Biochemist: What is the target, and where does the binder sit?

Structural biologist: It is a bacterial AAA+ ATPase domain-containing protein, possibly just one domain of it. The site spans helices, strands and adjoining loops. Every structure and effect on binding here is computed by a prediction model rather than measured.

Biochemist: The target sequence is: MRCNGTAPITLAFAHLNLRFNPFGELDPQERARVAVLPPLEVRSGEVVQVMGEAGRGKTTHLLAWHAATPASGYEYVPEGSDRLRTRDLPTVFFADEVQRLCRRDLDRLFRSVDRLVIATHADLAPLARRPVRTLVLEGLDLDKLEGIVSRRIEAARRGAGPVPSLSRASLAALIRRFGDDLRSLEAHLYEVFQSLEEPCDVEV

The starting binder, a nanobody numbered sequentially along its chain, is: EVQLVESGGGLVQAGGSLGLSCSASGLTFRLNIFGWYRQAPGKQREFVARISISGYPSYADTVKGRFTISRDNAKNTVYLQMNSLKPEDTAVYYCSSLEGYFIEYWGQGTLVTVSS

Predicted complex (target, then binder):
Amino acid sequence: MRCNGTAPITLAFAHLNLRFNPFGELDPQERARVAVLPPLEVRSGEVVQVMGEAGRGKTTHLLAWHAATPASGYEYVPEGSDRLRTRDLPTVFFADEVQRLCRRDLDRLFRSVDRLVIATHADLAPLARRPVRTLVLEGLDLDKLEGIVSRRIEAARRGAGPVPSLSRASLAALIRRFGDDLRSLEAHLYEVFQSLEEPCDVEV
Amino acid sequence: EVQLVESGGGLVQAGGSLGLSCSASGLTFRLNIFGWYRQAPGKQREFVARISISGYPSYADTVKGRFTISRDNAKNTVYLQMNSLKPEDTAVYYCSSLEGYFIEYWGQGTLVTVSS
């Protein structure tokens, strides 16, 4: 209950029939719902290798599976680094961009983690010296992007009536500009939606 | 629980027509991409047709002009109309659903047999 006075309350994004900007950062559980492979069973002693070029959803999947796996660890190897920062590797571990690791750290990772999931753009199975199952992410196409964008907009919908939409021509333009770099694409749409004045076919 | 149930399979003579249906439950139908795949005995499962959330269809080259995919969001049903059937179209036909990037669900399949 408000105790003092009144001030006009302008609901953010109400002019678009939305409750919030659809392309803001998702928490790990929401990201899992948007773009996740079916649940993955990682057997004891097994390495699951998720392959694909940058932006093909590898990080999204690893984060989704990590969030769903109690007592697991996660590490992203940043550009310019070749070192594994996690010292006490847990029994289940998710490691992103592992092709960046120096050989010593990569060997330690393969040796020390019982159920290991790696994301990489290079085939590391020959180096693992244990069973490896490879999942290849093919990247975005028009139909997939249309689904991803529509689900995010609908999740933000305020009520009945029009909401902003993207034509297939606009979606194709996004693919030409960003390829399958979904994070950069979503960041761009965030900025576009911040400046929209009304529900419309969105220009990109 | 997501369920995809195919129906409409059967025996048909070459040159004939057959319509398949896929009834979906446990998902937000209008926000899913749907597809048809088929698997002949001893062969790998192959793509047949796909329909986007906005109703845009795509087809394998081997079925273009003969098969038509459609969806009815009000009935939560996807259809595959198969015309000018050939013996090589004989297969188990599977309905699939794609949610987001890679969440896929599959039906149990319906057998189509095309006799010469």

Binder N32 in CDR1 grazes target R151. In CDR2, I53 rests on target E146 and G147, and Y56 on R168. Does N32D/I53V/Y56R make it a weaker binder?

Structural biologist: Yes, far weaker in the prediction. No reliable pose emerges, and the three swaps cannot be judged separately.

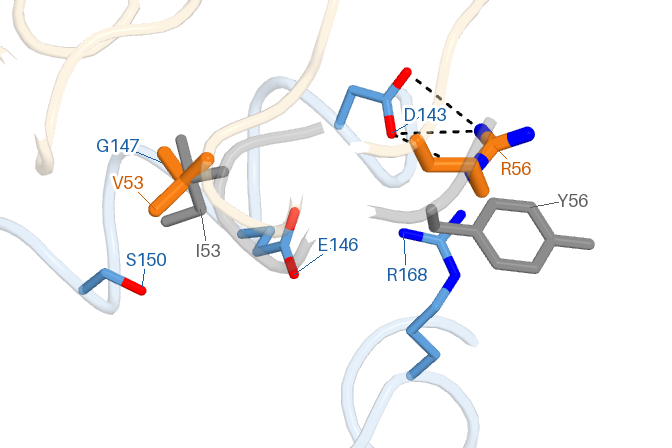
I53V and Y56R near target D143, E146, G147 and R168, with old side chains gray, new ones orange and target residues blue. Dashes in these pictures mark polar contacts in a single prediction; the text counts only contacts that most of the models share.

Biochemist: Binder T28 in CDR1 has no lasting target contact. How does T28I alter recognition?

Structural biologist: Predicted recognition is about the same. Isoleucine makes no lasting contact either, so the starting design remains the running best.

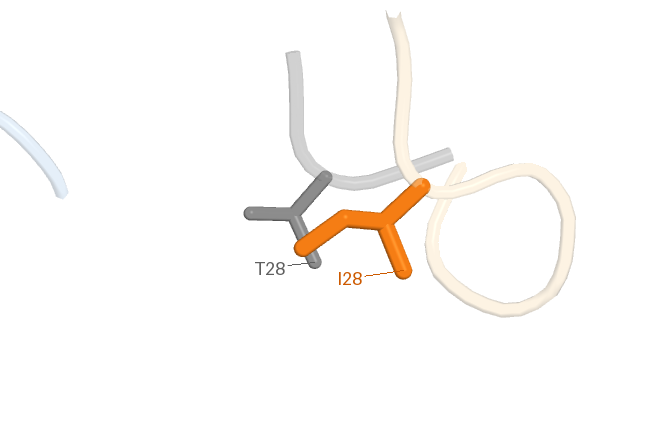
T28I, with no target residue close enough to draw.

Biochemist: Binder I53 lies against target E146 and G147. Evaluate the effect of I53Y on affinity.

Structural biologist: Predicted affinity drops sharply, with no dependable pose. Glycine lets a partner approach the helix closely, probably leaving too little room for a ring.

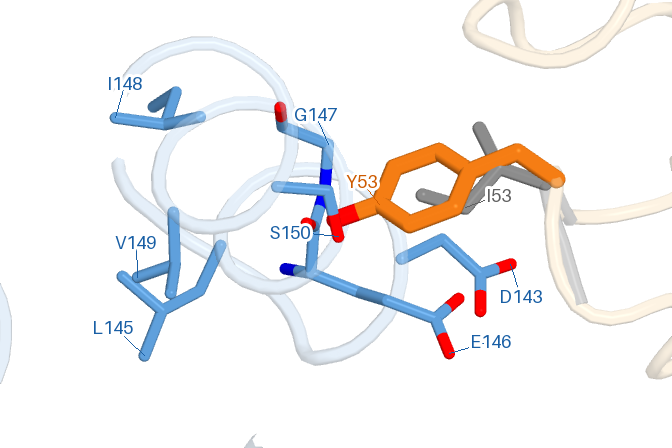
I53Y laid onto the earlier pose, near target E146 and G147.

Biochemist: Binder S52 touches target D143, and both S52 and S54 hydrogen-bond to E146. In CDR3, Y101 contacts target H61, L140, I148 and L182. With S52M/S54Y/Y101F, is binding tightened or loosened?

Structural biologist: Greatly loosened, by the look of the model, which finds no convincing pose. Losing both serine hydrogen bonds may contribute, but no swap is isolated.

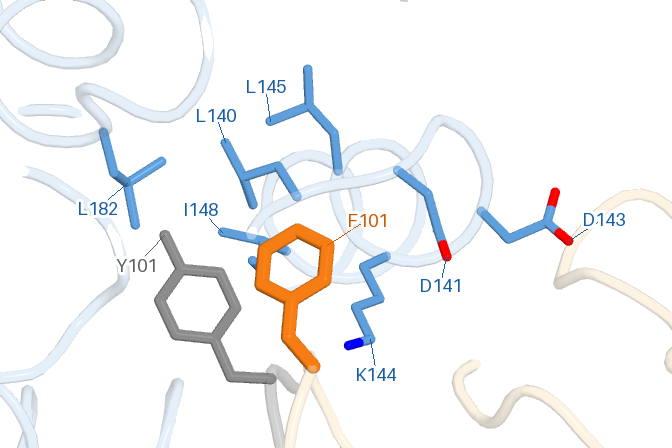
Y101F laid onto the earlier pose, near target L140, I148 and L182.

Biochemist: In CDR3, L98 leans on target K144, F102 on H61 and L137, and Y101 keeps those four partners. Does L98E/Y101F/F102V weaken binding?

Structural biologist: Yes, it is predicted to be weaker. Binder E98 hardly reaches target K144, F101 trades L182 for K144, and V102 touches only P38. Reduced nonpolar packing is a plausible cause.

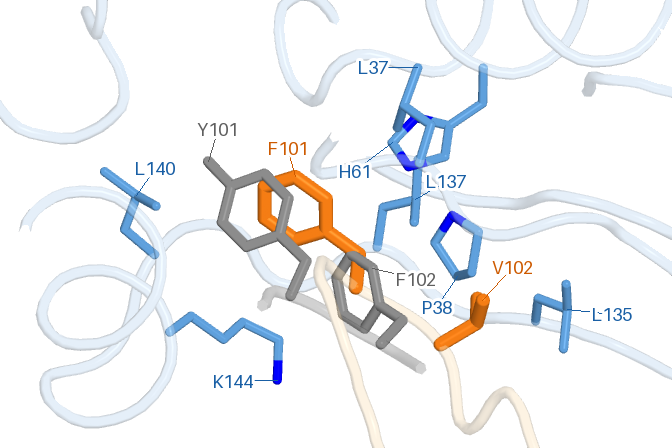
Y101F and F102V near target P38, H61, L137 and L140.

Biochemist: Binder L31 in CDR1 sits against target R151 and E154. How does L31E alter recognition?

Structural biologist: Predicted recognition worsens greatly, leaving no trustworthy pose. Leucine probably covers the hydrocarbon stems of those side chains, whereas glutamate puts a negative charge beside target E154.

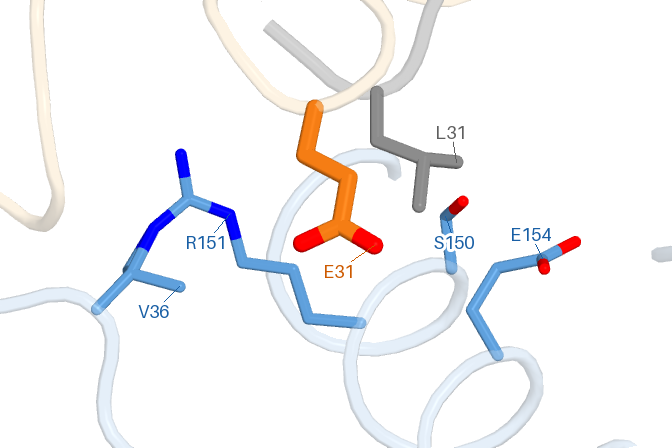
L31E near target R151 and E154.

Biochemist: Binder I33 in CDR1 touches target D143, and S54 hydrogen-bonds to E146. What is the effect of I33L/S54R on affinity?

Structural biologist: Computed affinity decreases. Binder L33 still touches target D143, while R54 gains a salt bridge to E146 and a hydrogen bond to the L166 backbone. These contacts don't explain the decline.

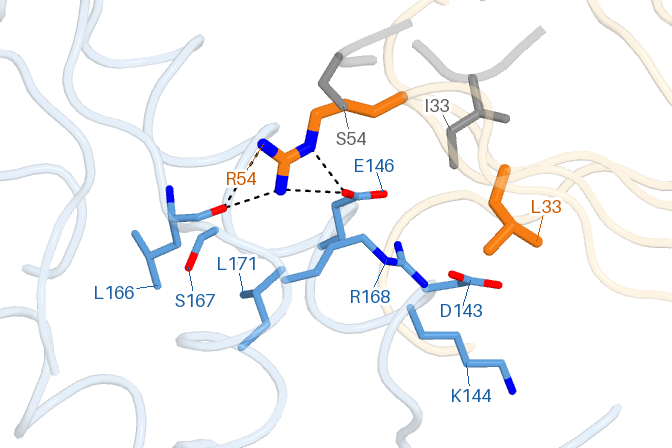
S54R and I33L near target D143, E146 and L166.

Biochemist: Binder N32 grazes target R151, Y56 rests on R168, and Y101 contacts H61, L140, I148 and L182. With N32D/Y56R/Y101L, is binding tightened or loosened?

Structural biologist: Tightened, in the model, making this the running best. The pose shifts. Binder D32 forms a salt bridge with target R151, and R56 with D143, despite lying near the positive R168. Binder L101 contacts target L137, L140, K144 and I148, with a backbone hydrogen bond to E138. Binder R50 switches its salt bridges from target D141 and D143 to E138. The first mutant shared two of these swaps, so the smaller leucine may let the charged pairs form.

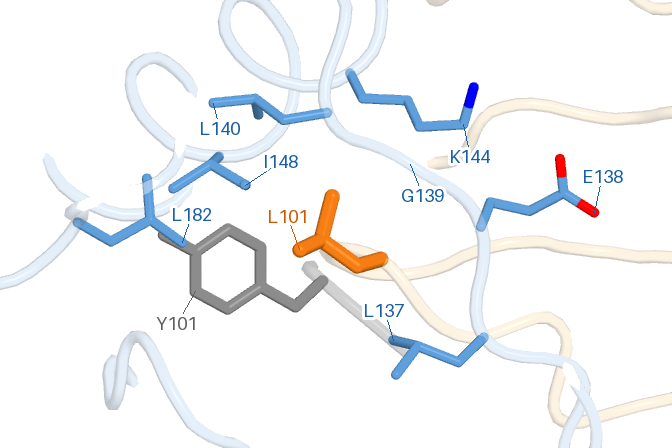
Y101L near target L137, E138, L140 and I148, with the old binder laid onto the new pose.

Biochemist: In this running best, binder I53 still covers target E146 and G147. Does I53V weaken binding?

Structural biologist: No, predicted binding is essentially unchanged, and the swap is not kept. Valine touches the same pair, so the extra carbon seems dispensable.

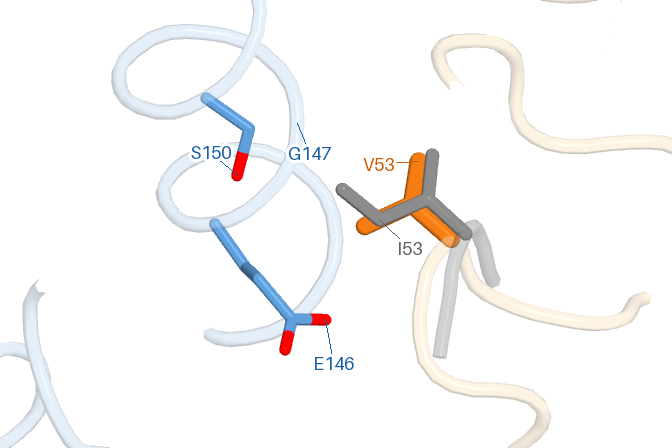
I53V near target E146, G147 and S150.

Biochemist: Binder D32 pairs with target R151, and R56 with D143, while G100 in CDR3 brushes K144 and I148. How does D32N/R56Y/G100D alter recognition?

Structural biologist: It worsens greatly in the prediction. Both salt bridges vanish, as does one from binder E99 to target R151, and D100 only skims I148 and R151. Lost charge pairing and an acid beside nonpolar I148 could both matter.

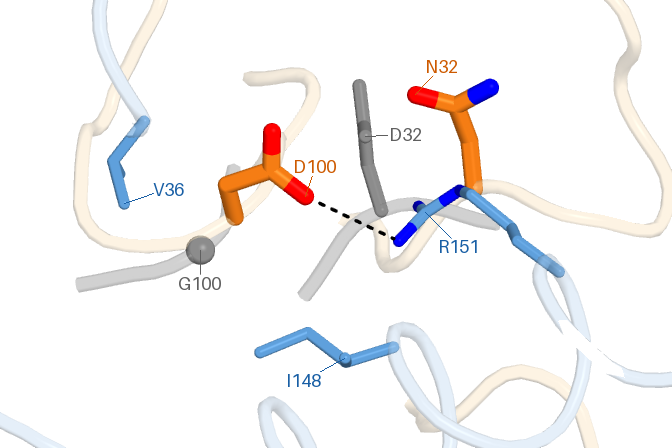
G100D and D32N near target I148 and R151.

Biochemist: Binder R50 in CDR2 pairs with target E138, close to K144. I103 in CDR3 touches V136 and E138, with a backbone hydrogen bond to V136. Evaluate R50Y/I103K for affinity.

Structural biologist: Predicted affinity falls steeply, with no reliable pose. Tyrosine cannot make the salt bridge, and lysine may suit the strand edge poorly. Either could be responsible.

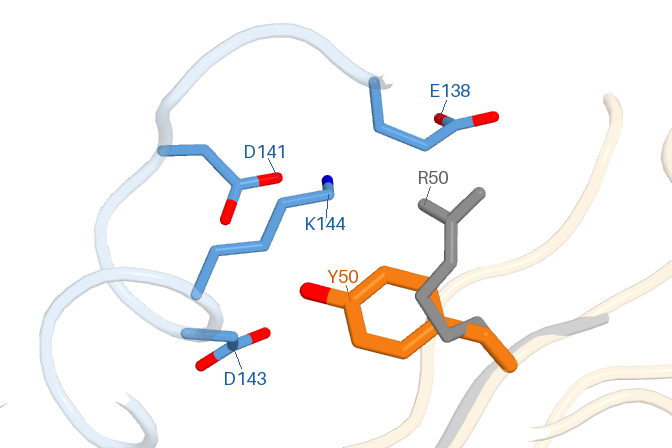
R50Y laid onto the earlier pose, near target E138 and K144.

Biochemist: Binder G100 brushes target K144 and I148, while L101 nestles among L137, L140, K144 and I148. With G100D/L101Y, is binding tightened or loosened?

Structural biologist: Much loosened, computationally, and no pose is dependable. Both mutants carrying G100D fare badly, as do both combining binder D32 and R56 with Y101, so both swaps are suspect.

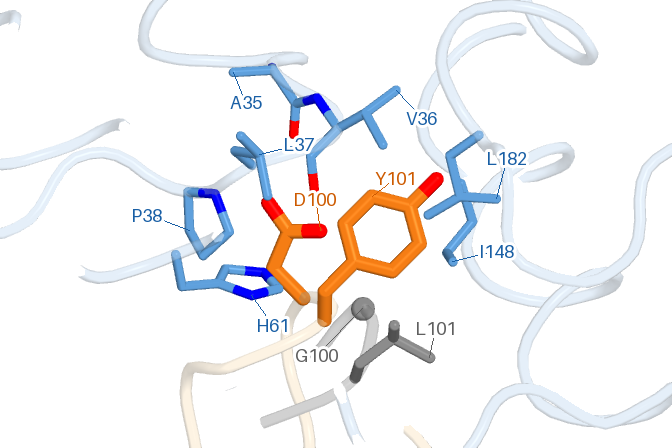
L101Y and G100D laid onto the earlier pose, near target H61, I148 and L182.

Biochemist: Binder L98 touches target E138 and K144, and L101 fills that largely nonpolar patch. Does L98F/L101E weaken binding?

Structural biologist: Yes, greatly, the model predicts. Binder F98 keeps only target K144, while E101 keeps only L137 and loses the backbone hydrogen bond. A charge probably fits badly among these greasy side chains, though F98 may contribute.

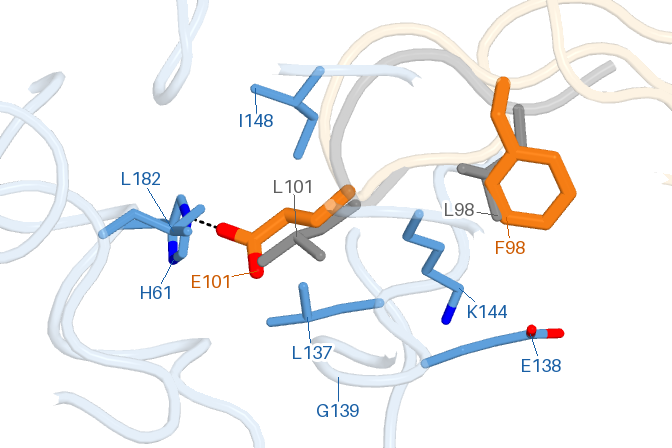
L101E and L98F near target L137, E138, K144 and I148.

Biochemist: Binder R30 in CDR1 forms a salt bridge with target E154, and S52 touches D143. How does R30H/S52N alter recognition?

Structural biologist: Predicted recognition is far worse, with no credible pose. Histidine is shorter and mostly neutral, and asparagine may crowd the helix, but their effects are not separated.

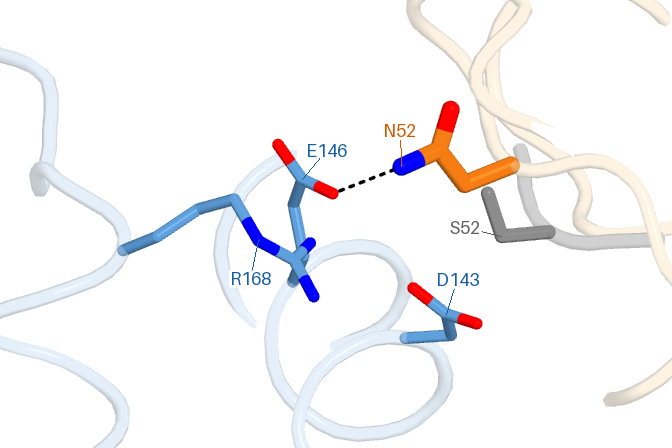
S52N near target D143, E146 and R168.

Biochemist: Binder D32 and E99 both form salt bridges with target R151. What does D32P/E99R do to affinity?

Structural biologist: Predicted affinity decreases sharply. Binder P32 makes no lasting contact, R99 just grazes target P38 and P39, and R30 and L31 lose their hold on E154. Removing both acids and adding a positive charge probably dislodges this side.

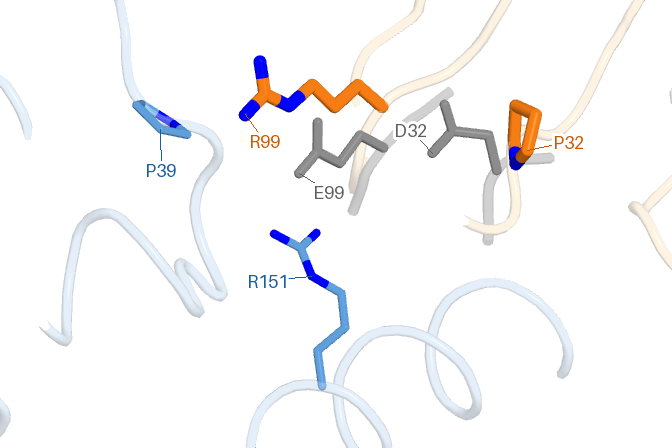
E99R and D32P near target P39 and R151.

Biochemist: Binder E104 in CDR3 pairs with target R133 and rests on L135. With E104K, is binding tightened or loosened?

Structural biologist: Tightened, by the look of the prediction, so this becomes the running best. Lysine scarcely touches target L135, and the R133 salt bridge is lost, along with binder E99's to R151. Binder L31 regains contact with target R151, but the contacts don't account for the gain.

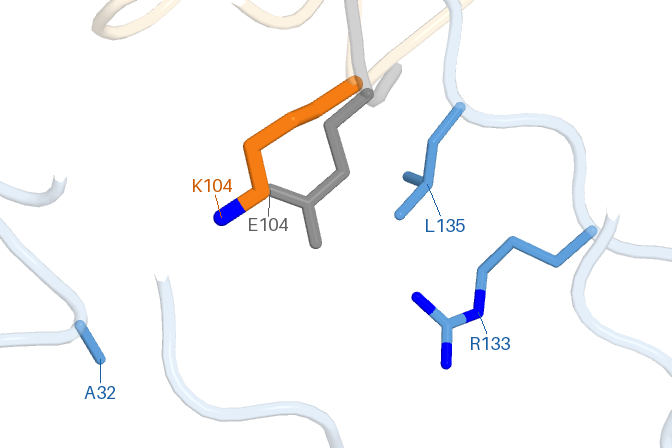
E104K near target R133 and L135.

Biochemist: Binder I53 covers target E146 and G147, and F102 now contacts P38, H61, W65, L135 and L137. Does I53V/F102W weaken binding?

Structural biologist: No, it is predicted to bind more strongly, and both swaps are kept. Valine holds the same partners, tryptophan adds target V50 and V136, and binder E99 recovers its salt bridge with R151. Since I53V alone made little difference earlier, the larger ring filling this pocket is the likelier cause.

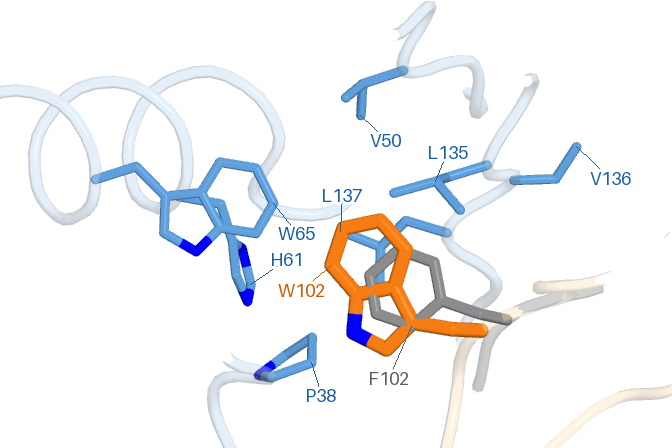
F102W among target P38, V50, H61, W65, L135, V136 and L137.

Biochemist: Which design is best overall?

Structural biologist: That one, carrying N32D/I53V/Y56R/Y101L/F102W/E104K. It has a confidently modelled interface and is predicted to bind far better than the start.

Its sequence is: EVQLVESGGGLVQAGGSLGLSCSASGLTFRLDIFGWYRQAPGKQREFVARISVSGRPSYADTVKGRFTISRDNAKNTVYLQMNSLKPEDTAVYYCSSLEGLWIKYWGQGTLVTVSS

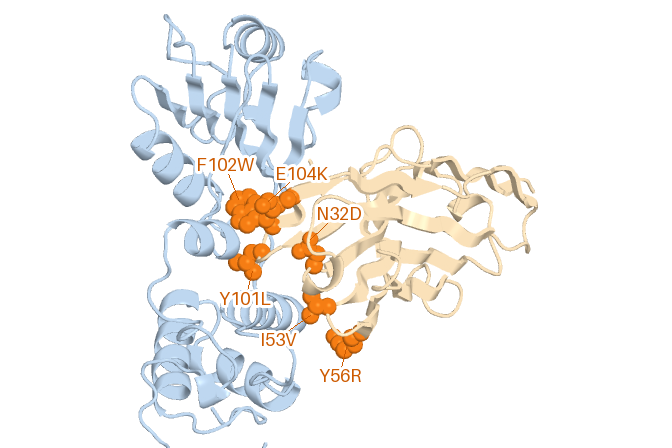
The final complex, with the target pale blue, the binder pale orange and side chains that differ from the start as orange spheres.

Biochemist: What does this target want from a binder?

Structural biologist: The predictions favor a nonpolar CDR3 anchor: leucine at binder 101 against target L140 and K144, a large aromatic at 102 in the pocket by H61 and W65, and isoleucine at 103, with backbone hydrogen bonds to target V136 and E138. Around it they favor matched charges: binder R30 with target E154, D32 and E99 with R151, R50 with E138, and R56 with D143. Binder 31 suits leucine, 53 a compact branched side chain, and 104 lysine over glutamate, for unclear reasons.

They disfavor an acid at binder 31 and tyrosine at 53. On evidence from combined swaps only, they also discourage acids at 100 or 101, shrinking 102, and replacing the small serines at 52 and 54.